Client: The target is gamma-crystallin-1, an eye lens protein from Xenopus laevis.

Target sequence: MGKIFFYEERNFQGRHYECGSDYSDLSSYFNRCNSIRVEGGNWILYEHPSYKGNQYYLWKGEYPDFQRWMGFNDSIRSCRFLPNYQGQYKMRIYERGDYQGQMMEFFDDCPNTYERFNFHDIHSCNVFDGHWMFYEEPNYRGRQYYLRPGEYRRYNDWGASSPRIGSFRRVYHRF

Starting minibinder, 85 residues: GSGEILSEEFFKDLEELVKKLDSIEKTVPDYDEGEDLIDEAMAELIKKHPSTSLDSIADALSKKYKNAYKSQVLNRLRAVKRKFQ

Predicted starting complex, target first:
């Protein structure tokens, strides 16, 4: 069950707004978000409306300022509630766009793409089962991108401006 | 043990917490029930080691469980401490 609170000021001060599901444009409720409480569910928060801009993955917990979700400003304009998923995980990554070039299938986490295969640039991807998070750096660090089941013909389709992915993992319903 | 160390008792309790977290993920399908159990397990560790800072607990736990970011573990521990104080 989703439950997230967006506070206008740091340290859970000022006005707050509760959300329990996906919302494509939070601008009608607030213009600044400087602290967050996640009481239920896991969430992807987006810098811009319509699930655009930087993406932040938040677990249940307290986030007293935007640095705690690794943000650079107080802009949160859309959000996705991540469903509880306990089924299988399967995705296929490709060396080149449009599902071309070398490919590999994954059913589990990859903490370091450099150690697992000869390339770590991912230009396209099919997510068959489960939800996944791509990270630009090894060990789940750096910019992160959420992928749900679907087709991603180019890295821009998961919101990235670069094909560099140093790690990826399954999105659990817990931390 | 006790004190600020790094005690053997703390690491023993930490290992039990990690096992319990892993078990909850594998055996408790209901999201809210699982989250309550995780909060309770974390609270127990905090209560047993009141002189150990949440920062130290977060650092140690993040190294043993899922390659979690220390800061995200700290975010959860702070919420747990507030809930159970």

Where does the binder sit?

Consultant: It covers the target's loop and strand from W59 to Y63, the nearby R68 and Y140, and the C-terminal stretch from R169 to F175. All structures and binding changes here are computed, not measured, and reflect how a predictive model rates each variant's interface.

Client: Trial 1 changes the binder's Q to F at position 72 and A to R at position 79, both in helix 4. Q72 touches target W59 and hydrogen-bonds to Y63 and the Y57 backbone, while A79 rests against target G61 and E62. What happens?

Consultant: Predicted binding is weaker. No reliable pose emerges, so crowding by the larger side chains is only a guess, and neither edit can be singled out.

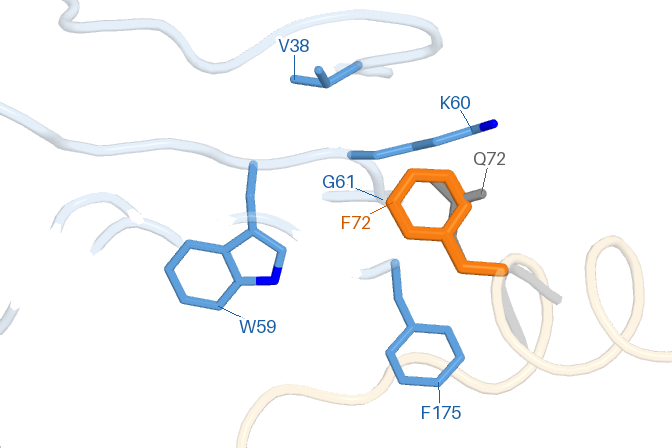
Q to F at position 72 near target W59 and K60, with the old binder overlaid on the new pose, the old side chain gray, the new one orange and target residues blue. Dashes in these pictures mark polar contacts in a single prediction; the discussion ignores those that don't recur across predictions.

Client: Trial 2 combines E to K at position 25, N to Q at position 67 and Q to E at position 72. E25, in helix 1, grazes target Q86 and Y172, and loop residue N67 touches target Y140.

Consultant: The prediction is about level. In a shifted pose, K25 meets target R174, Q67 meets target D109, and E72 stays against target W59 while forming a salt bridge with R169. That bridge may only offset the lost Q72 hydrogen bonds.

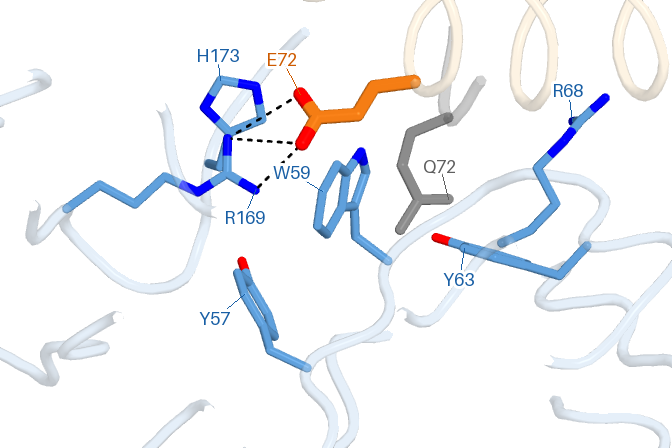
Q to E at position 72, with target W59, Y63 and R169.

Client: Trial 3 makes I to Q at position 38, in helix 2, and Y to L at loop position 69. I38 leans on target R174, and Y69 both touches target Y140 and hydrogen-bonds to its backbone.

Consultant: Predicted binding hardly changes. The binder's placement is uncertain, so contacts cannot explain why.

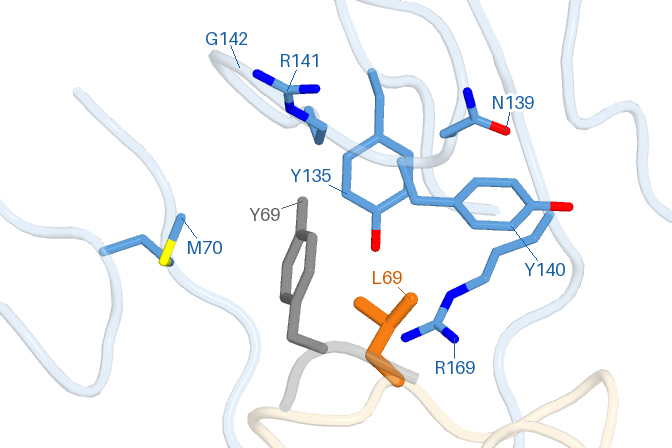
Y to L at position 69, with target N139, Y140 and R141.

Client: Trial 4 is R to Y at position 76, in helix 4. R76 lies against target F175 and the likewise positive K60.

Consultant: The modelled interaction stays about the same. Y76 keeps both neighbors without the charge repulsion. Elsewhere, binder E25 gains a hydrogen bond while D30 and Y31 lose theirs, so the effects may cancel.

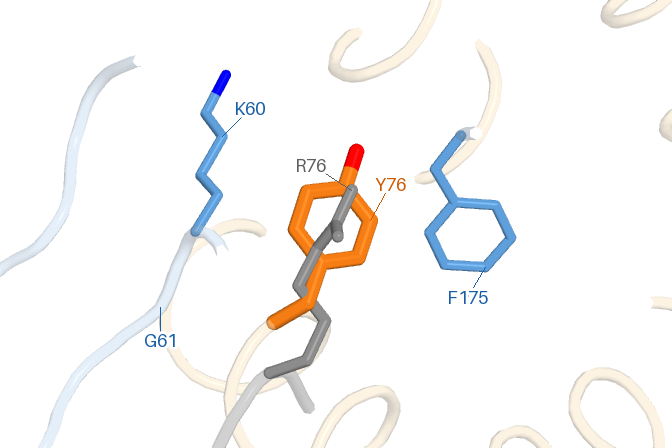
R to Y at position 76, with target K60, G61 and F175.

Client: Trial 5 pairs K to F at loop position 66 with R to Y at position 82, in helix 4. K66 touches target Y172 and makes backbone-mediated hydrogen bonds with R169 and F175. R82 forms a salt bridge with target E62.

Consultant: This pair comes out behind in the prediction. Tyrosine cannot keep that salt bridge, which may matter, but there is no dependable pose to check.

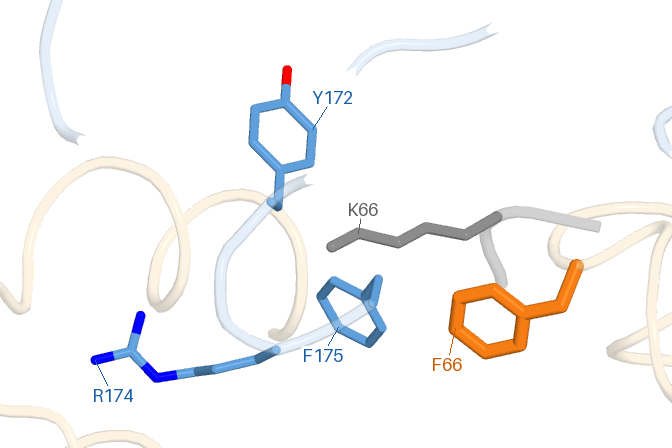
K to F at position 66, with target Y172, R174 and F175.

Client: Trial 6 has V to N at loop position 28, plus G to E at position 34 and M to H at position 42 in helix 2. V28 and G34 brush target R174, and M42 sits against target F175.

Consultant: Together they are predicted to impair binding. Histidine may suit the greasy F175 ring less than methionine does, though the pose is unresolved. The start remains the working design.

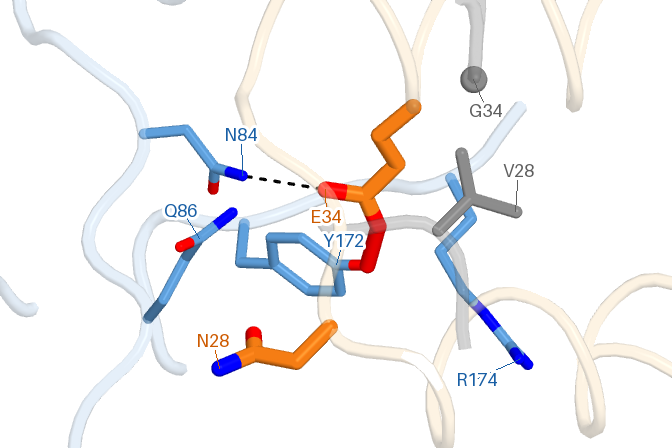
G to E at position 34 and V to N at position 28, with target Q86 and R174.

Client: Trial 7 joins N to Q at position 67, Q to E at position 72 and R to Y at position 76. On the target, N67 touches Y140, Q72 touches W59 and Y63, and R76 touches K60 and F175.

Consultant: The modelled interaction gets stronger, and all three edits enter the working design. Target R169 now has a hydrogen bond to the binder's Q67 backbone and a salt bridge to E72, while Y76 lies against target K60 and F175. A less positive binder face plausibly suits these basic residues. These edits bring no net gain in trials 2 and 4, so the benefit seems to depend on the combination.

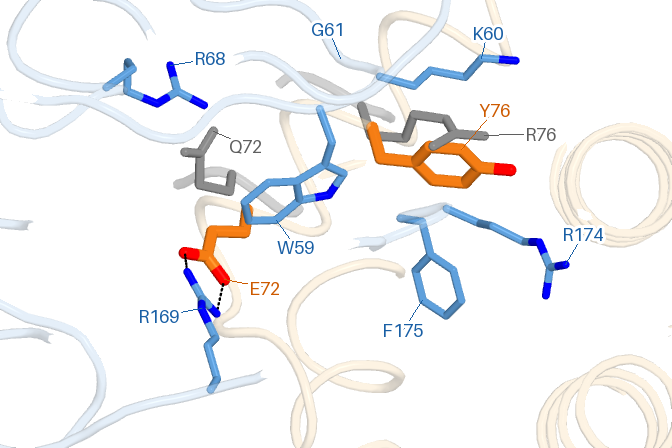
Q to E at position 72 and R to Y at position 76, with target W59, K60, R169 and F175.

Client: Trial 8 makes Y to E at position 31, Y to H at position 65 and N to H at position 75, in helices 2, 3 and 4 respectively. Y31 contacts target N84, H173 and R174, and Y65 contacts target F175. N75 nestles against target E62 and Y63, hydrogen-bonding to R68 and, backbone to backbone, to E62.

Consultant: Predicted binding is far weaker, with no trustworthy pose. Three separate contact points change at once, so the cause stays open.

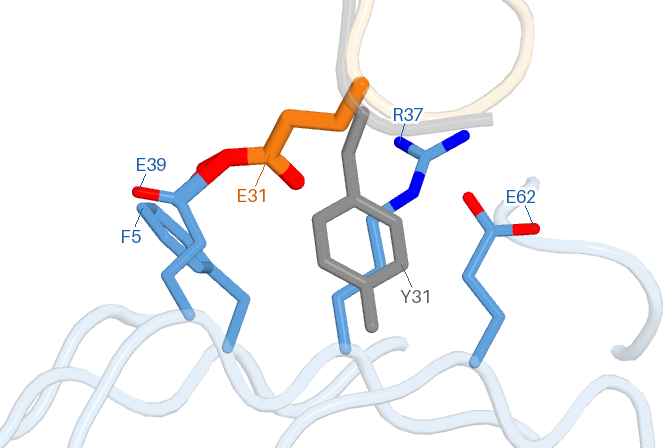
Y to E at position 31, with the old binder overlaid on the new pose near target R37, E39 and E62.

Client: Trial 9 is R to P at position 82. In the working design, R82 lies beside target R37 and forms salt bridges with E39 and E62.

Consultant: The modelled interaction gets weaker. P82 makes no lasting contact with the target. Losing the charge pairing is the likely cost, and proline may also fray the helix end.

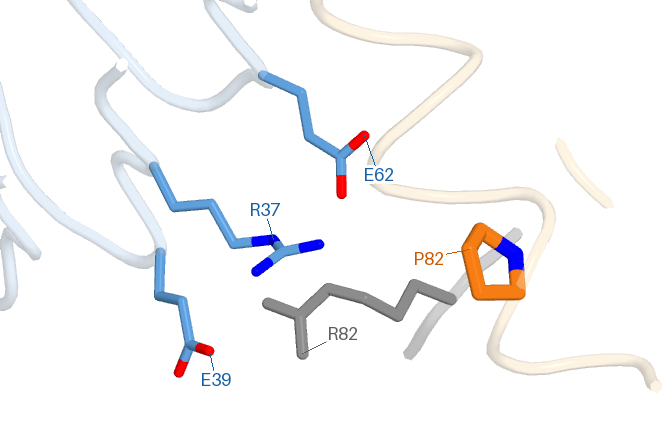
R to P at position 82, with target R37, E39 and E62.

Client: Trial 10 brings L to I at position 21 in helix 1, A to P at loop position 68 and S to I at position 71 in helix 4. L21 rests on target F175, which A68 only grazes, and S71 just reaches target R68.

Consultant: The set comes out behind in the prediction. I21 keeps target F175, P68 meets target N139 and Y140, and I71 meets target R68. Binder Y69 loses its contact with target Y140, but the contacts give no clear explanation.

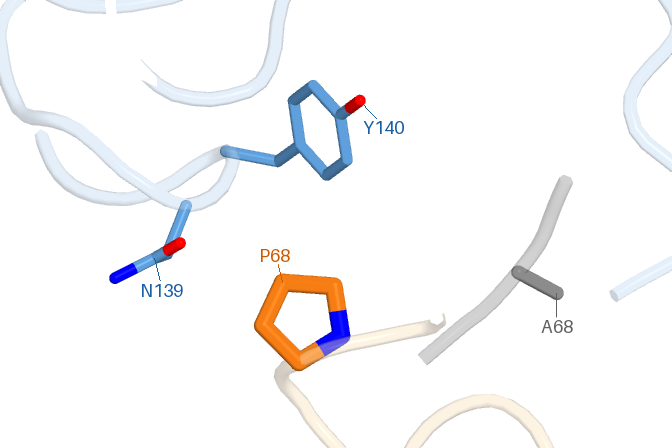
A to P at position 68, with the old binder overlaid on the new pose beside target N139 and Y140.

Client: Trial 11 is D to Q at position 30, a loop residue that skims target R174.

Consultant: It makes little difference to predicted binding and is not kept. Q30 finds no consistent partner, suggesting that this side chain is peripheral.

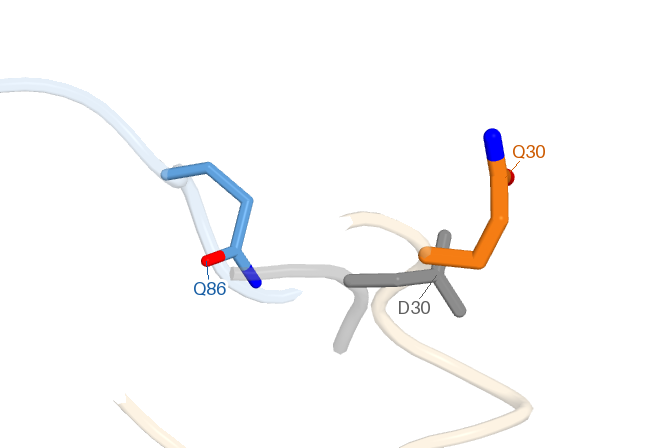
D to Q at position 30, with target Q86.

Client: Trial 12 takes just L to I at position 21 and S to I at position 71, the residues next to target F175 and R68 respectively.

Consultant: Predicted binding is weaker, so these edits do harm without the proline. The pose is uncertain, but isoleucine branches close to the backbone and may fit poorly at one or both helical sites.

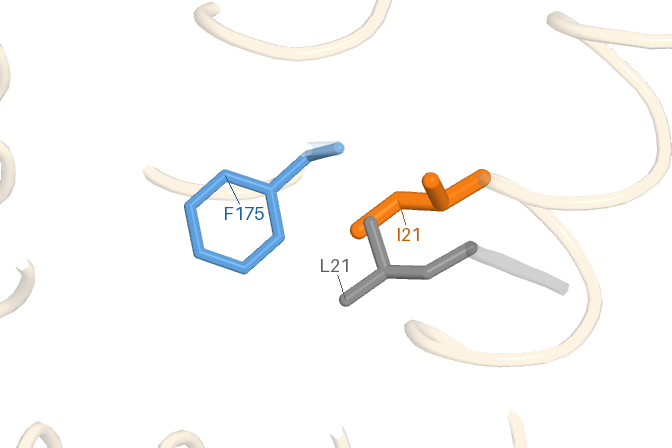
L to I at position 21, with target F175.

Client: Trial 13 combines E to K at position 25 with Y to L at position 69. E25 currently has no stable target contact, and Y69 lies against target Y140.

Consultant: The pair is predicted to improve binding and joins the working design. K25 lies along target F175 and hydrogen-bonds to its backbone, while L69 retains target Y140. A lysine plausibly suits the negatively charged end of the target chain. Each edit appears earlier in a neutral combination, though, so context seems to matter and neither earns sole credit.

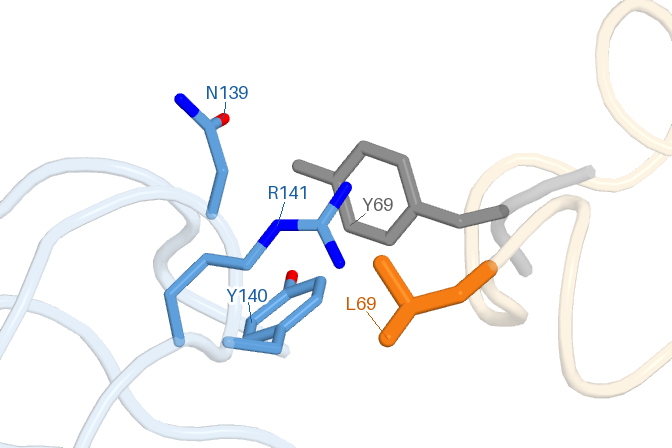
Y to L at position 69, with target N139, Y140 and R141.

Client: Trial 14 is A to P at position 68 alone. A68 now touches target W59.

Consultant: It comes out ahead in the prediction and is carried forward. P68 only brushes target R169, and binder E35 loses a salt bridge to target K60, so contacts do not explain the gain. Proline may stiffen the loop leading into helix 4.

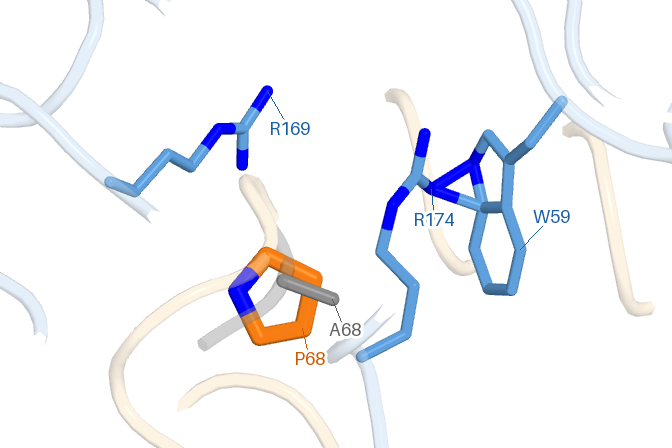
A to P at position 68, with target W59, R169 and R174.

Client: Trial 15 makes Y to F at position 65 and N to K at position 75. Y65 touches target F175, and N75 still engages target E62, Y63 and R68.

Consultant: The modelled interaction gets much weaker, and the binder cannot be placed with confidence. Phenylalanine preserves the ring, whereas lysine would bring a long, positive side chain near target R68. That makes position 75 the likelier cause, though it is not isolated.

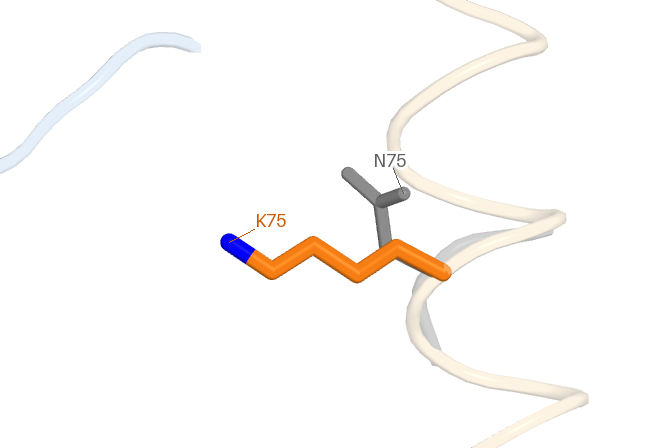
N to K at position 75, with the old binder overlaid on the new pose and no target residue near enough to draw.

Client: Trial 16 pairs N to R at position 75 with Y to I at position 76. N75 has those same partners, and Y76 spans target W59, K60 and F175.

Consultant: This variant falls far behind in the prediction. R75 still touches target E62 and Y63 and bonds to the R68 backbone, but the backbone pairing with E62 is gone. I76 reaches only target W59. Both the lost hydrogen bond and the lost aromatic packing could contribute.

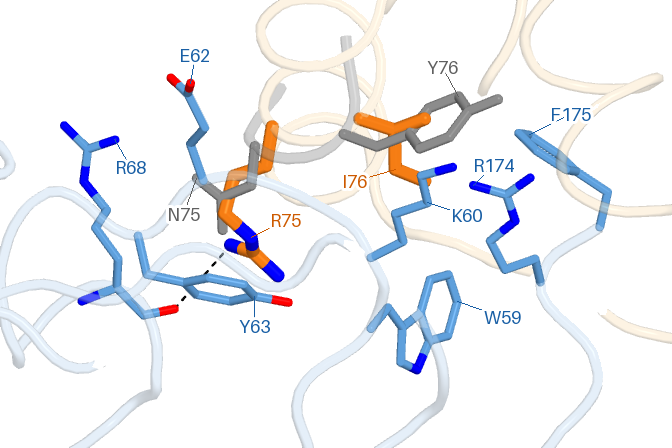
N to R at position 75 and Y to I at position 76, with target W59, K60, E62, R68 and F175.

Client: Trial 17 has Y to E at position 31, L to P at position 69 and S to Q at position 71. Y31 rests on target N84 and Q86, L69 lightly contacts the target's Y140 loop and R169, and S71 has no regular partner.

Consultant: Predicted binding is essentially unchanged, so the working design stays. E31 hydrogen-bonds to target N84 and Q86, P69 sits against target Y140, and Q71 grazes target R68. Polar bonds may replace the ring's packing at position 31, which hints that the large loss in trial 8 owes more to its other edits.

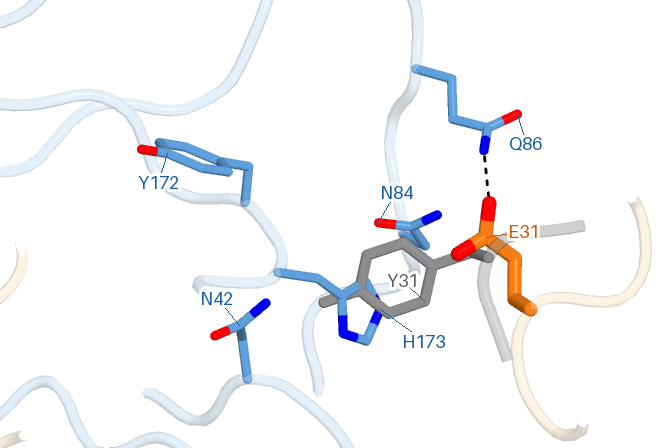
Y to E at position 31, with target N84 and Q86.

Client: Trial 18 is S to Y at position 71, replacing that same unengaged serine.

Consultant: Predicted binding is probably weaker, though this is uncertain. Y71 merely skims target R68, M70 and R141, and binder Y31 loses touch with target Q86. The ring seems to add bulk without finding a snug fit.

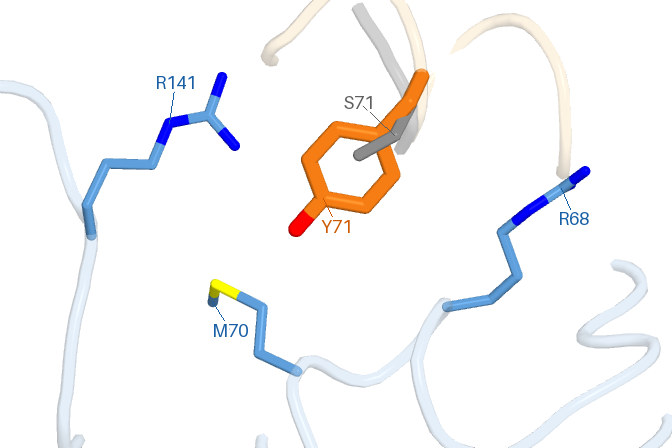
S to Y at position 71, with target R68, M70 and R141.

Client: Trial 19 is K to V at position 25. K25 lies along target F175 and hydrogen-bonds to its backbone.

Consultant: The edit is predicted to impair binding. V25 touches target R174 instead, and the F175 hydrogen bond disappears. Valine is short and uncharged, so lysine's reach and amino group likely matter here.

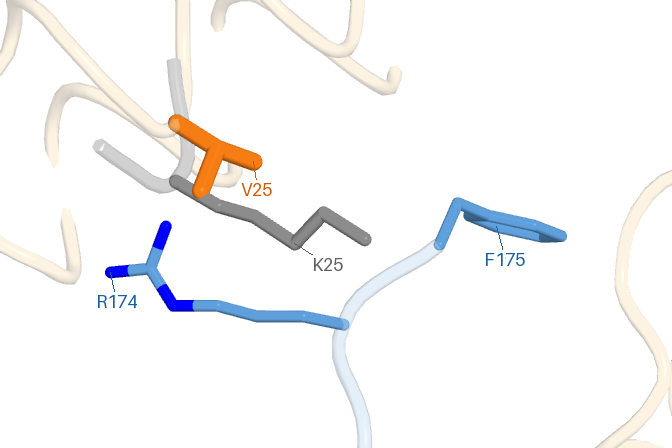
K to V at position 25, with target R174 and F175.

Client: Which design ranks highest overall?

Consultant: The working design from trial 14, whose predicted binding is far stronger than the start's, with moderate confidence in the modelled interface. It differs from the start by carrying K25, Q67, P68, L69, E72 and Y76.

Final sequence: GSGEILSEEFFKDLEELVKKLDSIKKTVPDYDEGEDLIDEAMAELIKKHPSTSLDSIADALSKKYKQPLKSEVLNYLRAVKRKFQ

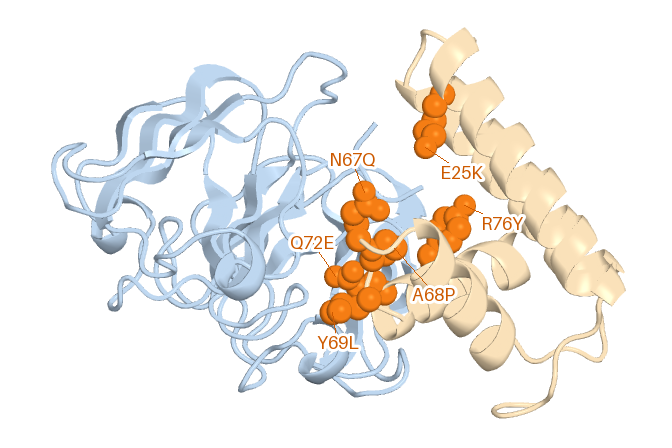
The whole final complex, with the target pale blue, the binder pale orange and side chains that differ from the start as orange spheres.

Client: So what does this target want from a binder?

Consultant: The predictions favor surrounding target F175 with nonpolar and aromatic side chains, here binder L21, M42, Y65, V73 and Y76, with a lysine at position 25 reaching its backbone. Along helix 4, they favor an acid at 72 for target R169, together with an aromatic ring at 76 across target W59 and K60. That helix also keeps a compact asparagine at 75 for target E62 and R68, a small residue at 79 against target G61, and an arginine at 82 for target E62. In the preceding loop, proline is favored at 68, alongside a glutamine at 67 that bonds to target D109.

Binder positions 30, 31 and 69 appear more tolerant. The predictions argue against proline at 82, valine at 25 and, less firmly, bulky hydrophobic residues at 71. The strongest caution concerns larger or basic replacements for N75: every variant carrying one falls far behind in the prediction, although each also has at least one other edit.